The target is the phage gp6-like head-tail connector protein, from Bacteria; the sequence used may be one domain of it.

Target: MAILDDVKANLRISGNALDDDIQGDIDAALMDLHRVGIDTSDQSQPLIIKAVKLYCRWQQDYMGKGEQYCKAYTGLMQALSLAGDYIAES
Starting binder: SLSESEEEREERRELRRELAESLRANFGAMEEFFVGDDGGSSAEYESDYEAWRIFMKIIGKAYEELRKEEQQ

Predicted complex (target, then binder):
């Protein structure tokens, strides 16, 4: 594991009461990245982790700035979809 | 893929144009939310800034690759 812990720290959430909800958002982010052709098989990649963090802050409306996190996520997703190193081959 | 059709090449050019417009419109907001100060540790800040640097390298490389393809 690691990405759930990273996302929780990024959301300033301690404890485990919200783990299922947060994992659901993580899974949705990975599915959305995969849908547009990005290779999500290595979840230790720094920009994959960052994209998931931005997605989850968007979903949680972190500090009331969800719309801004949505824009940042979208820009990163588009950049990754153009980078050959991050394109899924199958 | 090992090969790229003419349709795939044109599709990539369209995505490049869309990315350039999105970045131009949102660049300040993207950097701020990549490396925002929200009470996190210095290690989090440095990690976020390193992610931003990698992001900028990827965009530059992708733009350069698309520019070379357009010259052919």

Every structure and every binding outcome described here is computed, and none has been measured in the laboratory.

Step 1 makes three changes to the starting binder, the first template: L15→M, G40→K and I54→V. Predicted binding is essentially unchanged, so the template stays as it is. On helix 1 of the binder, L15 only grazes target L82, and M15 loses even that. In the loop, K40 comes near target K50, a meeting of like charges that should not help. On helix 2, I54 rests against target P46 and L47, while the smaller V54 keeps only L47. These are small shifts at the margins, which may be why the net effect is neutral.

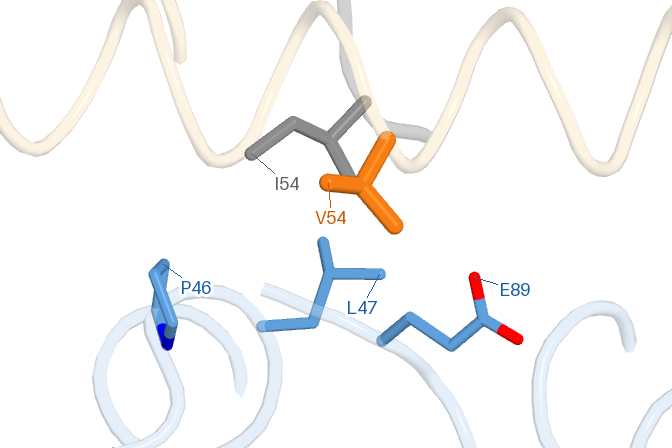
Close-up of I54→V, with the old side chain in gray, the new one in orange and target residues P46, L47 and E89 in blue. These views use one predicted model apiece and draw its polar contacts as dashes; a bond that most other predictions lack is treated as absent in the text.

Step 2 is a single change, A51→L, on helix 2 of the binder. It is predicted to improve binding, and L51 is carried forward in the new template. A51 has only a slight touch on target L47. L51 reaches P46, L47 and the carbon chain of K50. Elsewhere, binder L23 gains contact with target G75 and A79, and M30 with A72, while L19 gives up A79. The likely reason is size: a larger greasy side chain covers a greasy patch that alanine is too short to fill.

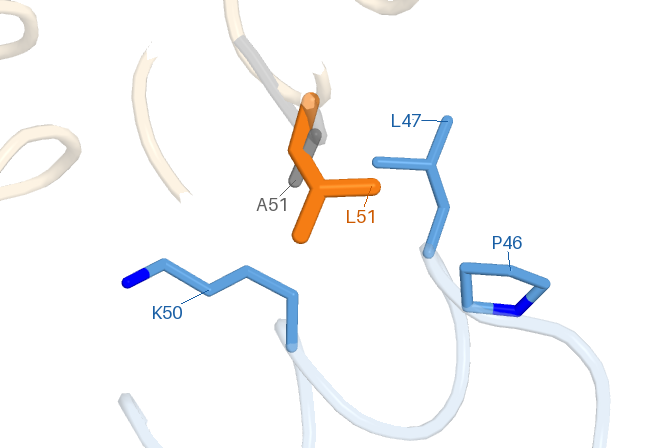
Close-up of A51→L, with target residues P46, L47 and K50.

Step 3 changes S3→N near the start of the binder, G39→D in the loop and I58→L on helix 2. The model scores the result as neutral, and the template is kept. Neither N3 nor D39 makes lasting contact with the target, and nor did the residues they replace. I58 lies against target A79 and Y86; L58 holds both and adds L80 and A83. Those extra contacts bring no predicted gain, perhaps because one greasy residue is simply standing in for another of the same size.

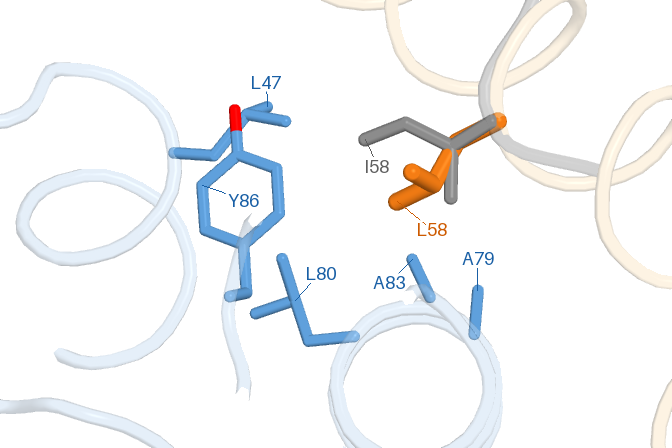
Close-up of I58→L, with target residues L47, A79, L80, A83 and Y86.

Step 4 combines A29→E and E32→Y on helix 1 with F55→V on helix 2. The trio is predicted to be strongly beneficial, and all three changes enter the template. Positions 29 and 32 do not touch the target before or after. F55 lies against target G75, L76 and A79, whereas the smaller V55 meets L47 and L76. Binder F27 now settles on A72 and G75, and M30 trades G75 for K71. A salt bridge from binder K61 to target D85 disappears, evidently without cancelling the gain. A slimmer residue at 55 may make room for F27, but the three changes arrive together and their shares cannot be separated.

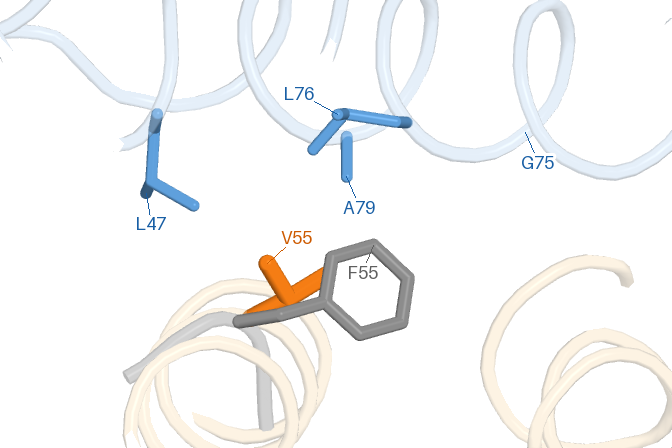
Close-up of F55→V, with target residues L47, G75, L76 and A79.

Step 5 makes two neighboring changes in the binder's loop, D38→P and G39→D. Predicted binding is improved, and both are carried forward. In the old template, D38 forms salt bridges with target R12 and R57 and also engages Y62. P38 cannot do this and instead meets M63, while D39 only brushes M63. The charged role passes to the unchanged neighbor D37, which now pairs with R12 and R57, and the backbone of G36 hydrogen-bonds to R57. The acid opposite the two arginines is thus kept, which probably explains why losing D38 does no harm; the source of the extra gain is less clear.

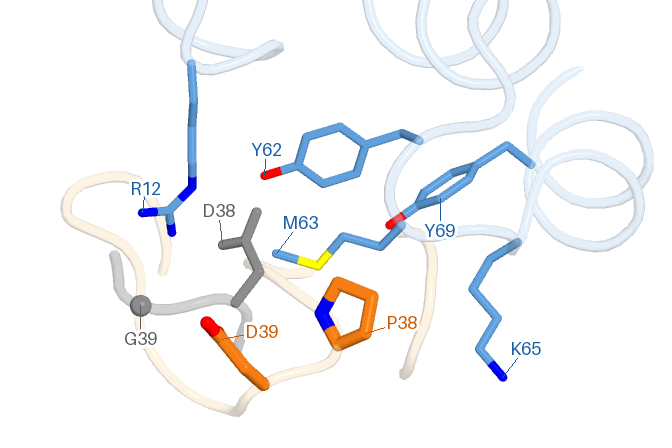
Close-up of D38→P and G39→D, the old binder laid onto the new pose, with target residues R12, Y62, M63, K65 and Y69.

Step 6 changes L19→Y and F27→V on helix 1, and E44→L at the start of helix 2. This version is far less likely to bind, by the model, and the template stands. Y19 still rests on target Q78 and L82, as L19 does. V27 loses the contacts F27 makes with A72 and G75, and L44 loses both the hydrogen bond to N10 and the salt bridge to K53. A short side chain at 27 and an uncharged one at 44 are both plausible causes, but the step does not tell them apart.

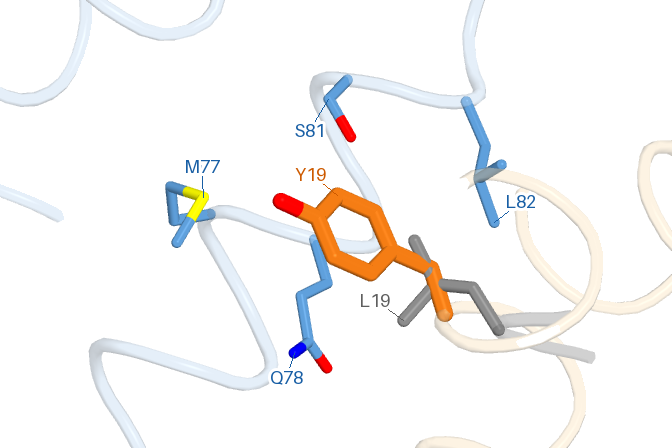
Close-up of L19→Y, with target residues M77, Q78, S81 and L82.

Step 7 pairs L23→I with G28→K, both on helix 1. It is predicted to be strongly deleterious, and neither is kept. L23 sits against target G75, Q78 and A79; I23 holds only Q78. Position 28 has no contact in either version. Binder F27 also comes away from A72 and G75, and M30 moves from K71 to G75. Isoleucine is as greasy as leucine but branches differently, so shape may matter at 23, though K28 could share the blame.

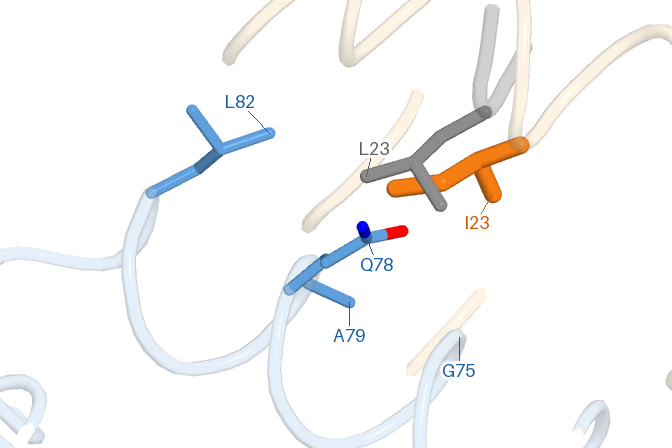
Close-up of L23→I, with target residues G75, Q78, A79 and L82.

Step 8 changes L19→T and L23→I on helix 1 and M56→S on helix 2. Predicted binding is greatly reduced, and the template is unchanged. T19 keeps contact with target Q78 and L82, but I23 now makes only glancing contact with G75, Q78 and L82. Position 56 does not meet the target in either form. F27 again loses A72 and G75. The weakened hold around 23 fits the drop, although three changes are mixed here.

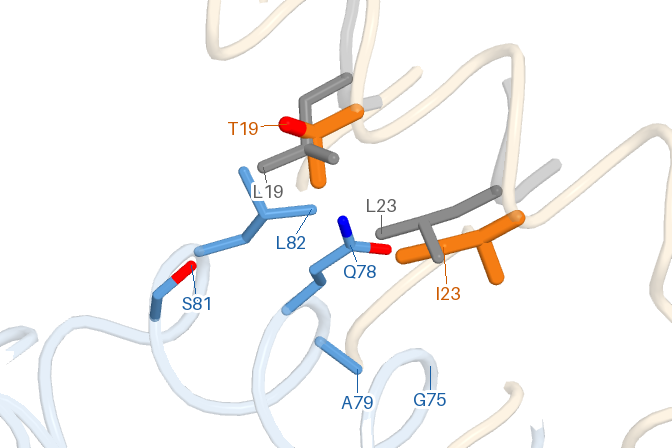
Close-up of L23→I and L19→T, with target residues G75, Q78, A79, S81 and L82.

Step 9 brings together R16→Y on helix 1, D37→Q in the loop and L51→F on helix 2. The model expects binding to be severely impaired, so the template remains. There, R16 lies along target L82, D37 pairs with R12 and R57 and engages Y62, and L51 covers L47 and K50. The variant yields no pose reliable enough to read new contacts from. Q37 is polar but uncharged, so it cannot form the salt bridges of D37; that is one possible cause among three.

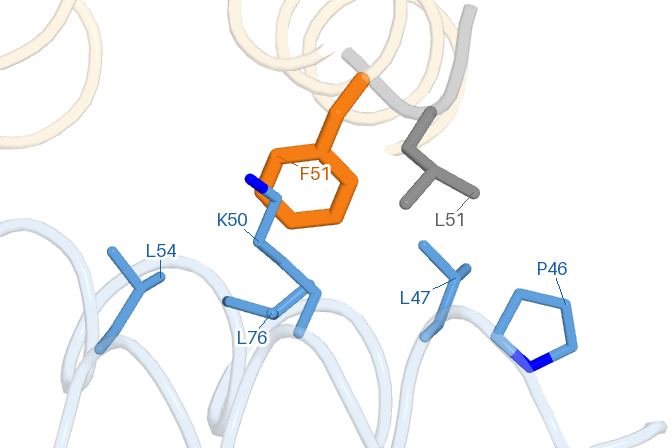
Close-up of L51→F, with target residues P46, L47, K50, L54 and L76.

Step 10 is I54→L alone, on helix 2. It is predicted to be neutral, and the template keeps I54. I54 makes slight contact with target L47, and L54 makes a firmer one. With V54 in step 1 also part of a neutral result, this position looks tolerant of greasy side chains of differing shape, probably because it sits at the margin of the interface.

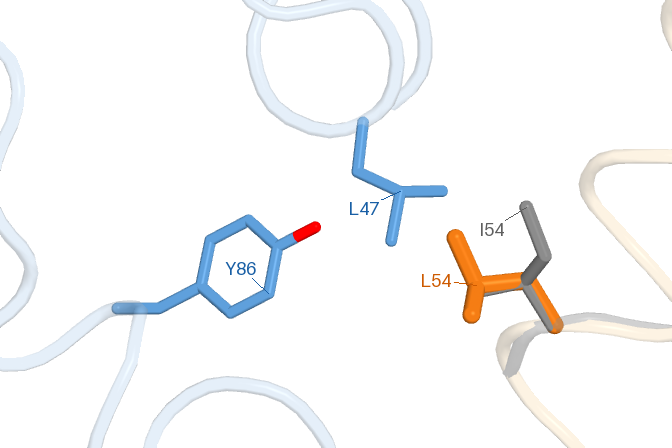
Close-up of I54→L, with target residues L47 and Y86.

Step 11 returns to L19→T with L23→I, now without any change at 56. Predicted binding again falls sharply, and the template holds. T19 loses target Q78 and L82, while I23 keeps Q78 and A79 but not G75. F27 leaves A72 and G75 once more. A new salt bridge from binder E29 to target K71 does not compensate. Since M56 is intact here, the serine of step 8 is not needed to produce a large loss.

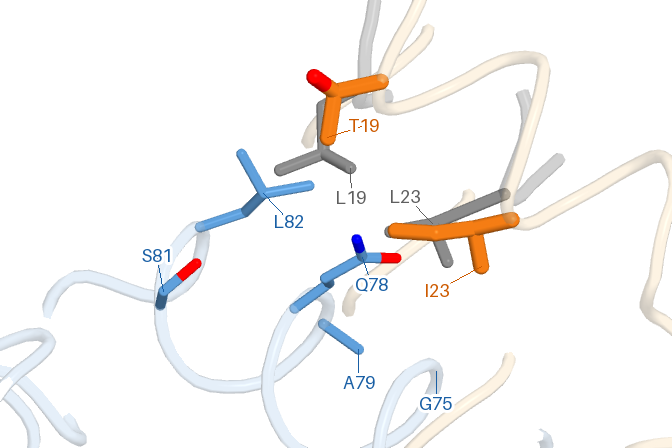
Close-up of L23→I and L19→T, with target residues G75, Q78, A79, S81 and L82.

Step 12 joins E21→R to L23→I on helix 1. The pair is much less likely to bind, by the model, and is dropped. Position 21 does not touch the target in either form. I23 meets target Q78, A79 and L82 but misses G75, and the whole binder shifts. F27 loses A72 and M30 loses both K71 and A72, while Y32 gains K65 and Q68. New contacts at one end do not offset what is lost in the middle of the helix.

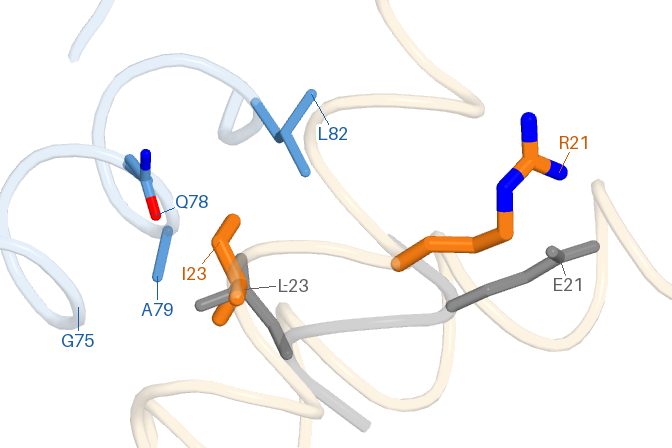
Close-up of L23→I and E21→R, with target residues G75, Q78, A79 and L82.

Step 13 changes A25→G on helix 1 and E46→R on helix 2. It is predicted to impair binding strongly, and the template stays. Neither position touches the target before or after, so direct contacts do not explain the result. Indirectly, F27 loses A72 and G75, and M30 swaps K71 for G75. Glycine makes a helix more flexible, which might disturb these neighbors, but the charge reversal at 46 could equally be responsible.

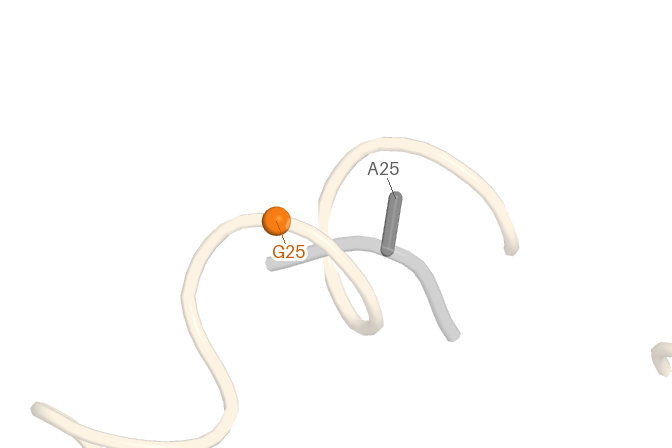
Close-up of A25→G, with no target residue close enough to be drawn.

Step 14 combines F33→L on helix 1, D37→S in the loop and E44→L on helix 2. Predicted binding is drastically reduced, and none of the three is adopted. In the template, F33 lies against target K65, Q68 and Y69, D37 pairs with R12 and R57, and E44 pairs with K53 and hydrogen-bonds to N10. No trustworthy pose emerges for the variant, so its contacts cannot be compared. Two acids facing basic target residues are removed at once, a likely though unproven cause.

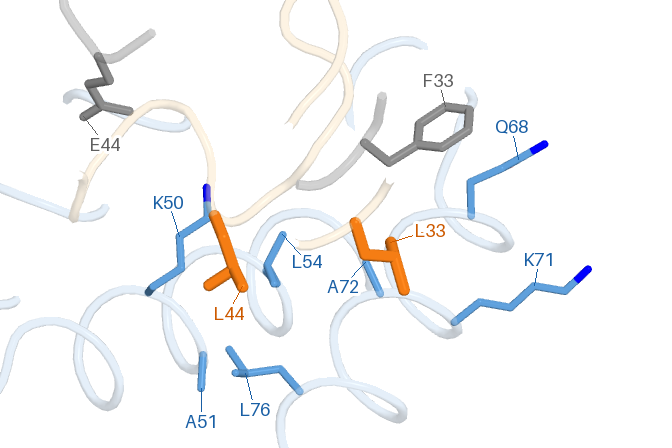
Close-up of F33→L and E44→L, the variant laid onto the earlier design's pose, with target residues K50, A51, L54, Q68, K71, A72 and L76.

Step 15 changes L19→W on helix 1, D37→W in the loop and I59→L on helix 2. The combination is predicted to be highly deleterious, and the template is retained. W19 keeps target Q78 but exchanges L82 for S81, and L59 keeps the A79 contact of I59. W37 holds nothing, losing R12, R57 and Y62. A large aromatic ring cannot replace the negative charge there, which may account for much of the loss, though W19 is not cleared.

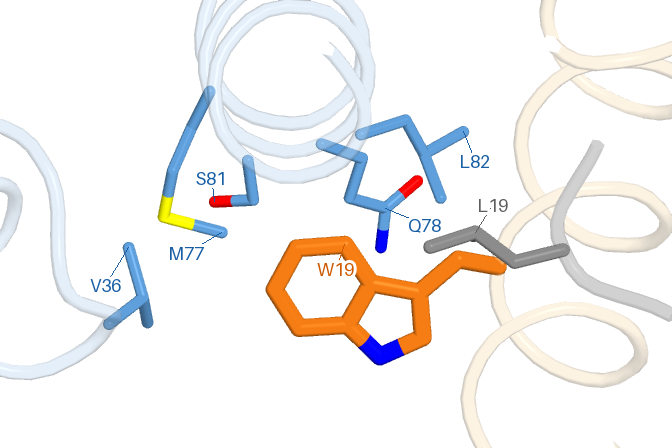
Close-up of L19→W, with target residues V36, M77, Q78, S81 and L82.

Step 16 tests L23→I by itself. Predicted binding drops steeply, and L23 stays. I23 touches target Q78, A79 and L82 but not G75, and the pose shifts: F27 loses A72, F33 loses K65 and R16 loses L82, while Y32 gains K65, Q68 and Y69. With no other change present, this substitution alone is enough for a large predicted loss. Size and greasiness are the same, so the shape of the side chain is the likely reason.

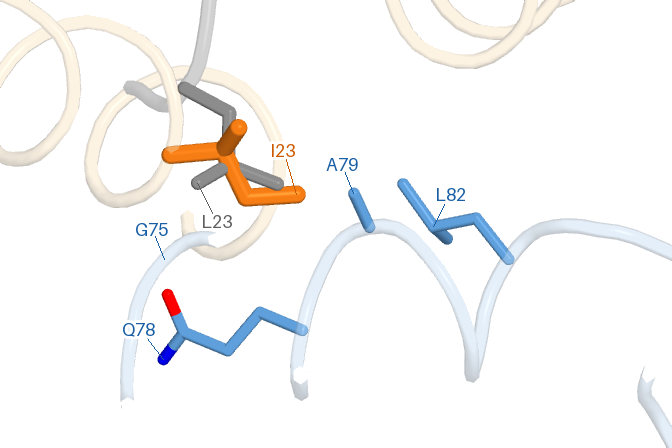
Close-up of L23→I, with target residues G75, Q78, A79 and L82.

The best design is therefore the template from step 5, carrying A29→E, E32→Y, D38→P, G39→D, A51→L and F55→V. It is predicted to be far more likely to bind than the starting binder.

Final binder: SLSESEEEREERRELRRELAESLRANFGEMEYFFVGDPDGSSAEYESDYELWRIVMKIIGKAYEELRKEEQQ

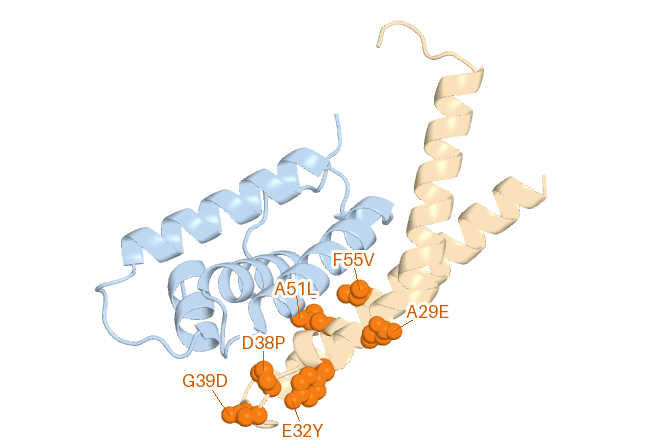
The whole final complex, target in pale blue and binder in pale orange, with the side chains that differ from the start as orange spheres.

What the predictions favor for this target is a greasy helical face flanked by acids. On binder helix 1, L19, L23 and F27 line up along target A72, G75, Q78 and L82, and F33 covers K65, Q68 and Y69. Leucine at 23 is the clearest requirement: isoleucine there brings a large predicted loss, alone or in company. Shortening F27 or F33, or replacing L19 with T, Y or W, appears only in poor combinations, so keeping them is prudent rather than proven.

On helix 2, position 51 wants a leucine to cover target L47 and K50; alanine is too small, and phenylalanine appears only in a failed trio. Valine suits 55 as part of a favorable set. Positions 54 and 58 accept similar greasy side chains with little predicted effect.

Target R12, R57 and K53 call for negative charge. D37 serves the two arginines and E44 the lysine; every design replacing either with an uncharged residue is predicted to do much worse, though always alongside other changes. P38 and D39 work as a pair beside D37. Finally, residues without target contact still deserve care, since changing A25 and E46 together is predicted to be costly.